# Editing a minibinder against tetracycline repressor protein class A

The target was tetracycline repressor protein class A, from Actinomycetes.

Target sequence: MFTIVGVMSSPSTPHPAEGARAARGRPPRLDQGRTARAALDLLDEAGLDALTMRRLADAVGVQAGALYRHFATKQDLLTVMAERMLEGCSAPPPEGDWSERLTVLAHRMRAALLARRDGARVYAGTHSTGANTLGFAENLVGVLREAGFRDEDAARAVLAVVNFTVGHTLEEQAALQPGDSDAAGAGAAEAGPADPDRLRRAVAAQGFPHLTAALPVLTSTDFAAHFAFGLNLLVQGLRATDRNGPAGASEARP

Starting binder: GMSPEEKLKNFERRFKRESEYLARLIRLLNEQIENLKKLIAEYESGKTLEEVVELNIETRITHIKRTYKAIEKSIDKLEKIVEDYLQ

The predicted pose of the binder on its target:
């Protein structure tokens, strides 16, 4: 999920005197930030499949060639968009024990991905190494290390929490996000939100007793409850691991 | 161009597809509202971390607004389907 390769975003610039705004004549950096915000707005309006470099150029009032000087590919644009979606997620975790702090951080990531139409698809297809992404990862690792989890366990827990969060939000958006009703290009049946009656009919037709009993949960649109349940499984699994916490490092566990 | 029979079949197919899509959007909206009510009850109970519930409420309101916009577009498309048939 995370890549250390690459350069962290920074507002600093090479230039003459300090203490004032950066000198004029640095349009790529200022334009890039405004362009990424416009791309996120276009994402919300039209969805990821409709997001093109040409539509973005039109939206920001530049020629497409100007965009390609900042973003060599759509993938480069998506990476910057993913980085900006995590803005605010690196805020200090709240007070509480490690499990509450981890829980809040995971929900912050989920909310950030769900705040944008197709946001989970944008994040899942990218490998941002910017300050928002790395700052958030630092907070996750820090919560666990400060609670005495070993480096290796803390890192693996972060990967598990992030992977669960991304996979969960990918499924939530695929199931519940309104699509385009134009069925001409789609298999028609998948346009728009999932149809729970289709699942009910398929399970009934094939006679699966365990799925039949599970249908109320499987057809539920309460994805917040699904997320909370799965996240709690991860938290309880972590609670069962050995720790060398700063306060408890000298205490023997019975 | 199209015969009266072909024009009617085309209309019936398009109208059925779009009205079924709209029905699914309305069902989704109702479920989103019901989930928002559950989130408000969670907030009032104090049993769930306050920031978590606040994030979930904010997310749900955003999704309700998005669903409403999709419903409006679907109704506009139904209008177009009828106009094409009546021309």

Every structure and binding outcome described here came from prediction rather than measurement.

## Glu50Lys and Lys80Glu

The pairing of Glu50Lys and Lys80Glu was predicted to be binding-neutral. Both edits reversed charges on the binder's second helix, at positions with no stable target contact before or after. The starting design remained the baseline.

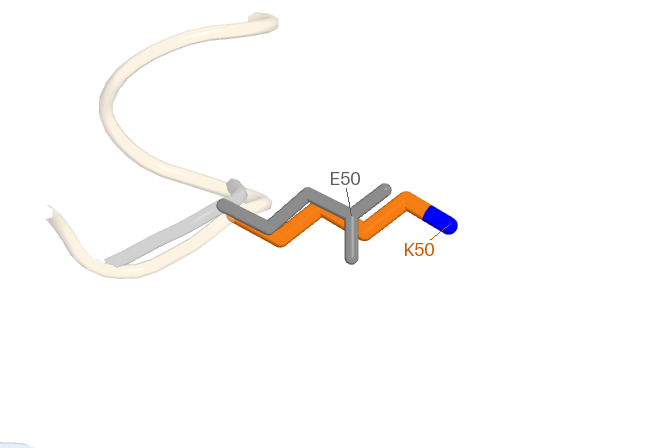
Glu50Lys is shown with the old side chain in gray and the new in orange; target residues, blue in these close-ups, are too distant to appear. Here and below, any dashes link polar atoms that lie close in one sampled model; some don't hold up in repeat predictions, and the text doesn't count them.

## Met2Leu

Given Met2Leu, the model expected unaltered binding. Neither side chain engaged the target from this loop at the binder's N-terminus, and the edit was not kept.

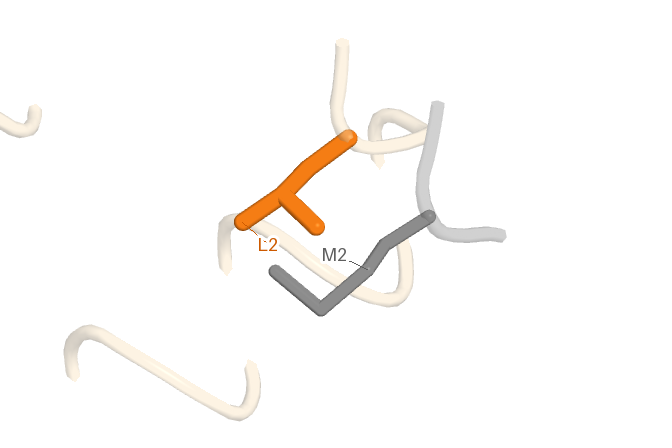
Met2Leu is shown, with no target residue near enough to draw.

## Thr59Val

The Thr59Val candidate looked much like the baseline in predicted binding. Thr59, on the second helix, rested against the target's Leu114. Valine, similar in size but nonpolar, kept that contact and added the target's Ala111. The hydroxyl therefore seemed dispensable, but threonine stayed.

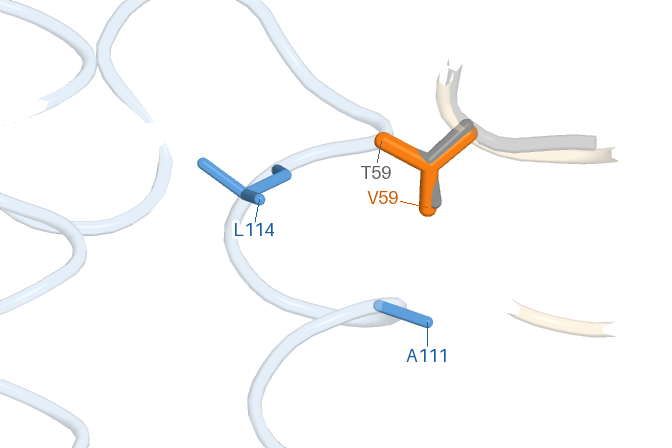
Thr59Val is shown with target residues Ala111 and Leu114.

## Arg17Val and Arg66Thr

When Arg17Val and Arg66Thr were examined together, predicted binding was diminished. Arg17, on the first helix, had only grazed the target. Arg66, on the second, had hydrogen-bonded to the backbone of the target's Ala115 and lain against its Arg117 and Pro178. The shorter threonine reached only Pro178, and the binder's Arg60 and His63 also lost polar contacts. Lost reach at position 66 was the likelier cause, though it was not tested alone. Both edits were discarded.

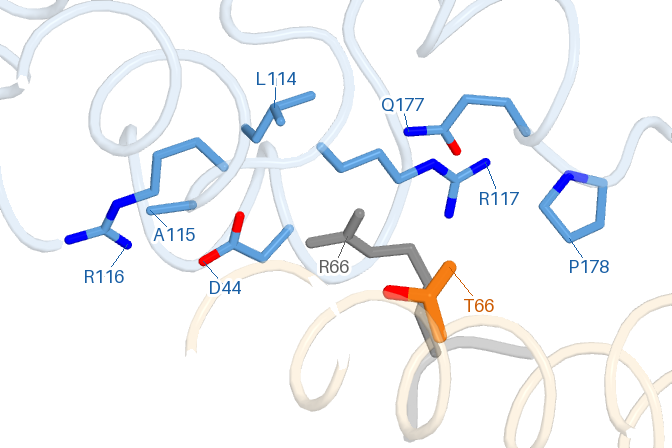
Arg66Thr is shown with target residues including Ala115, Arg117 and Pro178.

## Glu31Tyr and Leu49Lys

The binder was next changed by Glu31Tyr and Leu49Lys, and a large predicted impairment followed. On the first helix, Glu31 had packed against the target's Thr221, which the bulky tyrosine hardly reached. In the loop between the first two helices, Leu49 had covered the target's Glu100 and Thr103, whereas lysine lay against Val104 instead. First-helix contacts with the target's Gly192 and Pro193 also disappeared. Either edit could have disturbed the fit, and neither was kept.

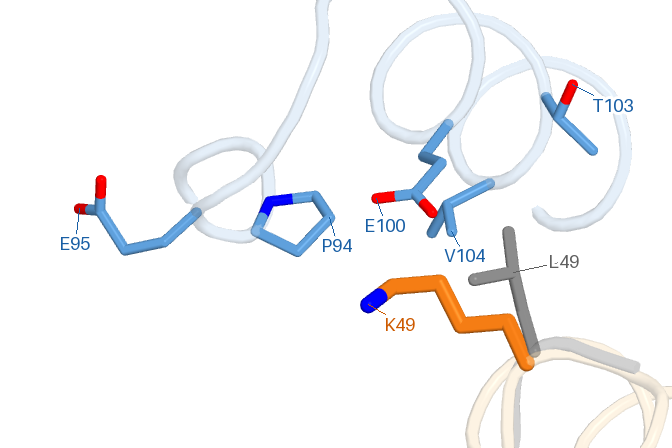
Leu49Lys is shown with target residues including Glu100, Thr103 and Val104.

## Glu51Lys and His63Arg

Predicted binding by the Glu51Lys, His63Arg candidate trailed the baseline by a wide margin. Both positions lay on the second helix. Lys51 gave up glutamate's salt bridge to the target's Arg108, putting a positive charge where a negative one had paired. Arg63 exchanged histidine's contacts with the target's Leu114 for packing on Leu176 and a salt bridge to Glu172, which the binder's Arg60 lost. The charge reversal was a plausible but unisolated cause, and the pair was dropped.

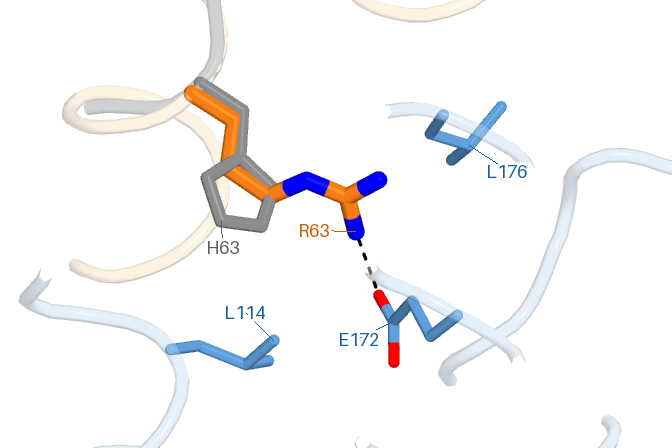
His63Arg is shown with target residues Leu114, Glu172 and Leu176.

## Leu49Gln

Leu49Gln was a predicted gain for binding. Glutamine gave up leucine's contact with the target's Thr103, but still packed against Glu100 and added a hydrogen bond to its backbone. An uncharged amide can donate such a bond, which may have anchored the binder's loop. The binder's His63 also moved from the target's Leu114 to Glu172, so the effect may not have been purely local. This candidate became the baseline.

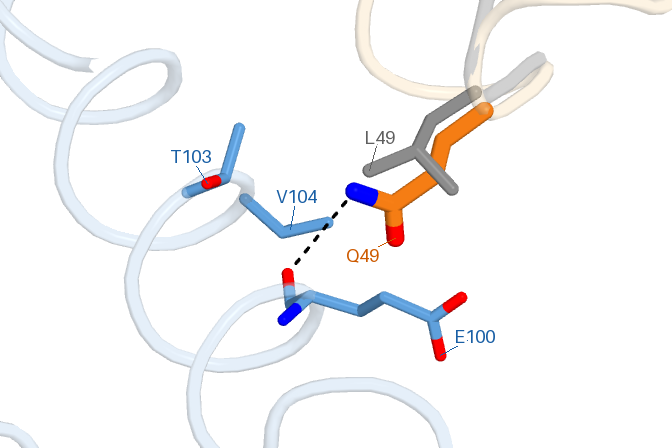
Leu49Gln is shown with target residues Glu100, Thr103 and Val104.

## Arg24Lys

With Arg24Lys, the model expected essentially unchanged binding. On the first helix, arginine had hydrogen-bonded to the backbone of the target's Ala191 and rested on Asp195. Lysine instead formed a salt bridge with the target's Glu190 and packed on Pro193. This acidic loop apparently accommodated either positive side chain, and arginine stayed.

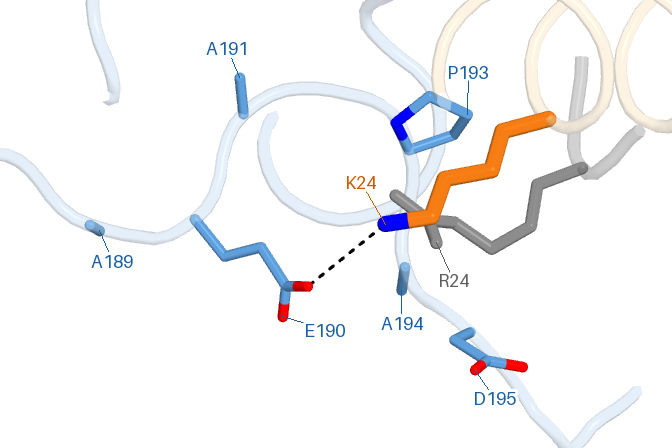
Arg24Lys is shown with target residues including Glu190, Ala191, Pro193 and Asp195.

## Glu18Gly and Leu55Phe

The candidate carrying Glu18Gly and Leu55Phe looked like a long step backward in predicted binding. Glycine removed a hydrogen bond to the target's Ser181 and, being flexible, may have loosened the first helix. On the second helix, phenylalanine met the same target residues as leucine, His107, Arg108 and Ala111, although its larger ring may have fitted less well. The two effects could not be separated, and both edits were discarded.

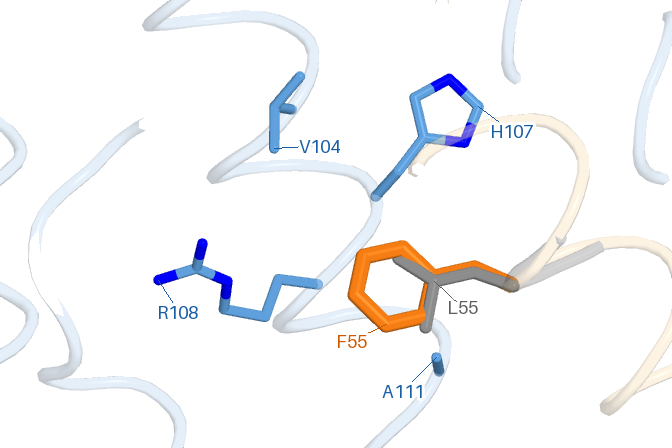
Leu55Phe is shown with target residues Val104, His107, Arg108 and Ala111.

## Arg17Lys

Arg17Lys, examined alone, left predicted binding unaffected. Arginine had merely brushed the target's Ser181, and lysine kept the charge without any lasting contact. The baseline stood.

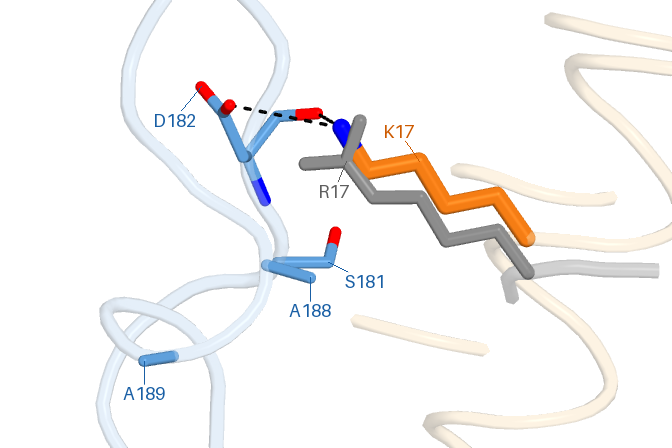
Arg17Lys is shown with target residues Ser181, Asp182, Ala188 and Ala189.

## Arg60Lys

Changing the binder by Arg60Lys had no net predicted effect. Arg60, on the second helix, formed a salt bridge with the target's Glu172 but also sat near the like-charged Arg110. Lysine, still positive, did neither and only skimmed the target's Thr221. Losing an attraction and easing a repulsion may have roughly cancelled. The edit was not kept.

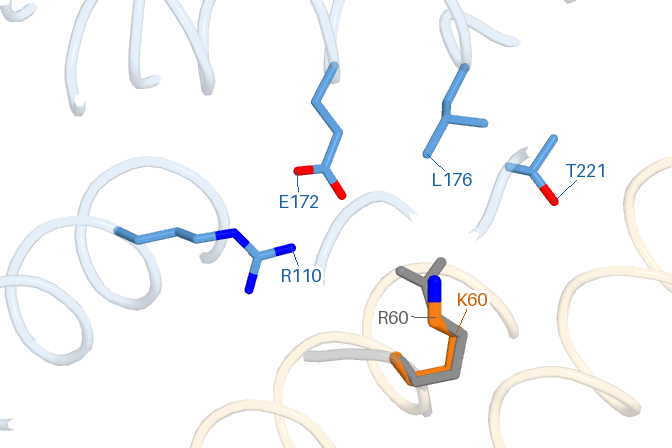
Arg60Lys is shown with target residues Arg110, Glu172, Leu176 and Thr221.

## Gln49Leu and Arg60Glu

Predicted binding by the Gln49Leu, Arg60Glu candidate surpassed that of the baseline, and it became the new baseline. Leucine restored the original loop packing on the target's Glu100 and Thr103. Glu60 made no stable target contact, while the binder's His63 now hydrogen-bonded to the target's Glu172 and packed on Leu176.

Because position 49 had reverted, this candidate differed from the starting design only by Arg60Glu, which isolated that edit as beneficial in the model. Unlike lysine, glutamate removed the positive charge near the target's Arg110, a plausible reason for the gain. Gln49 was never tested alongside Glu60.

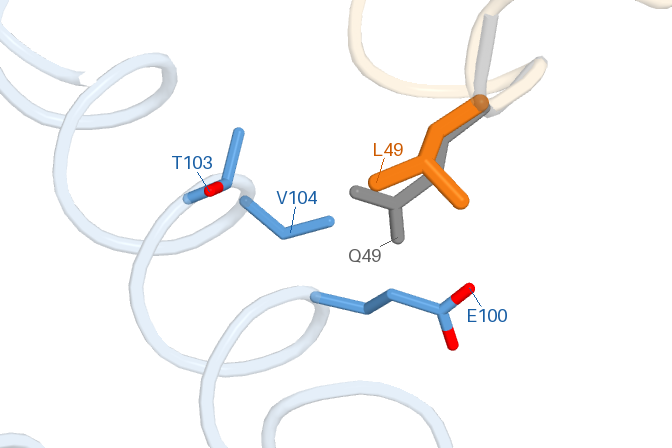
Gln49Leu is shown with target residues Glu100, Thr103 and Val104.

## Pro4Asp and Tyr21Lys

Together, Pro4Asp and Tyr21Lys were predicted to be binding-neutral. Position 4, at the start of the first helix, stayed clear of the target. Further along, Tyr21 had packed on the target's Gly192 and Pro193, whereas lysine hydrogen-bonded to the backbone of Gly179. The binder's Glu18 also lost its bond to the target's Ser181, suggesting that this bond was not essential. Neither edit was kept.

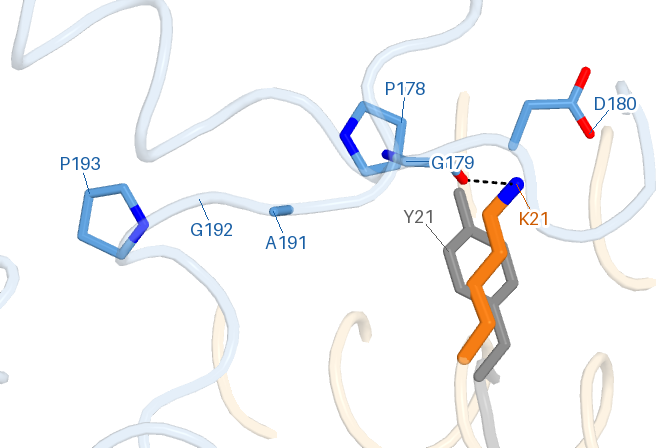
Tyr21Lys is shown with target residues including Gly179, Gly192 and Pro193.

## Glu44Ile and Thr59Val

Given Glu44Ile and Thr59Val, the model expected binding to stay about the same. Position 44, late in the first helix, engaged the target with neither side chain. Val59 again added the target's Ala111 to the Leu114 contact without evident benefit, and the baseline stood.

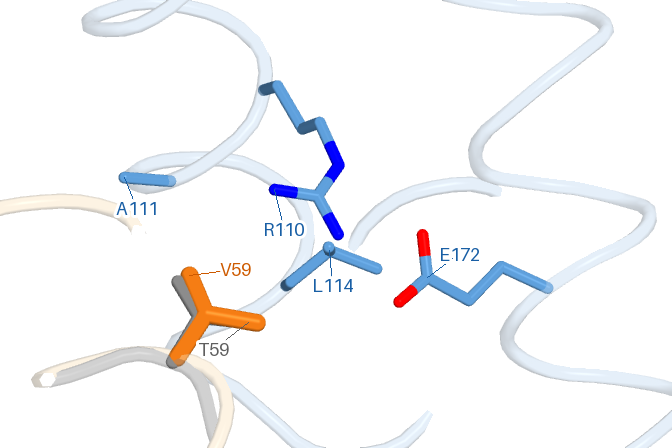
Thr59Val is shown with target residues Arg110, Ala111, Leu114 and Glu172.

## Glu51Trp and Thr59Ile

The Glu51Trp, Thr59Ile candidate looked like a step backward in predicted binding. Tryptophan lost the salt bridge to the target's Arg108 and made only glancing contact with it and Val104. Isoleucine extended the packing at position 59 from the target's Leu114 to Arg110 and Ala111. Both candidates that removed Glu51 had fared worse, which implicated its salt bridge, although crowding by isoleucine could not be excluded. The edits were discarded.

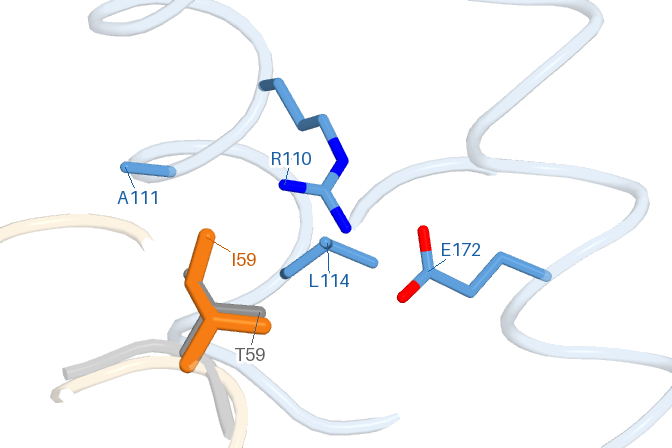
Thr59Ile is shown with target residues Arg110, Ala111, Leu114 and Glu172.

## The final design

The best design was the starting binder with Arg60Glu alone. Its predicted binding was far better than at the start, and its interface was modelled with confidence.

Final binder: GMSPEEKLKNFERRFKRESEYLARLIRLLNEQIENLKKLIAEYESGKTLEEVVELNIETEITHIKRTYKAIEKSIDKLEKIVEDYLQ

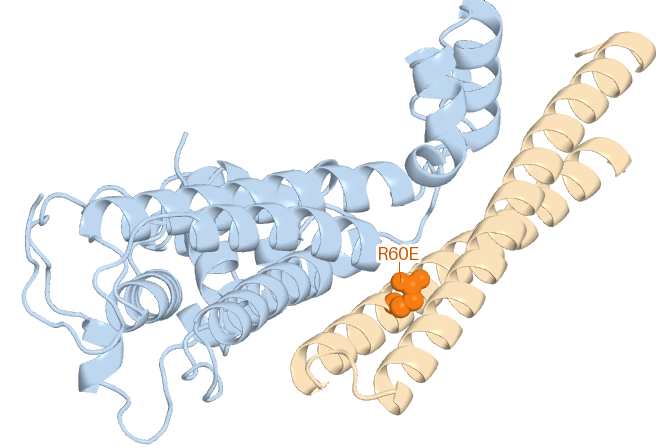
The final complex is shown with the target in pale blue, the binder in pale orange and the changed side chain, Glu60, as orange spheres.

## What the predictions favored for this target

The predictions favored a second helix that laid compact, mostly nonpolar side chains (Val52, Leu55, and threonine or valine at 59) along the target's helix from Val104 to Leu114. Around them, the binder's Glu51 paired with the target's Arg108, Asn56 with Arg110, and His63 with Glu172, while the long Arg66 reached the target's backbone at Leu114 and Ala115. The clearest preference was for glutamate over a positive residue at binder position 60. Loop position 49 suited the uncharged leucine or glutamine.

On the first helix, Tyr21, Leu25 and Leu28 packed around the target's Pro193, while the polar Glu31, Asn35 and Lys38 engaged its Thr221 and Asp222. Lysine was tolerated at binder positions 17, 21 and 24, and edits away from the interface offered no evident gain.

The changes to avoid were less certain, because each came in a pair: removing the acid at 51, shortening Arg66, and introducing glycine at 18, aromatic bulk at 31 or 55, lysine at 49, isoleucine at 59 or arginine at 63.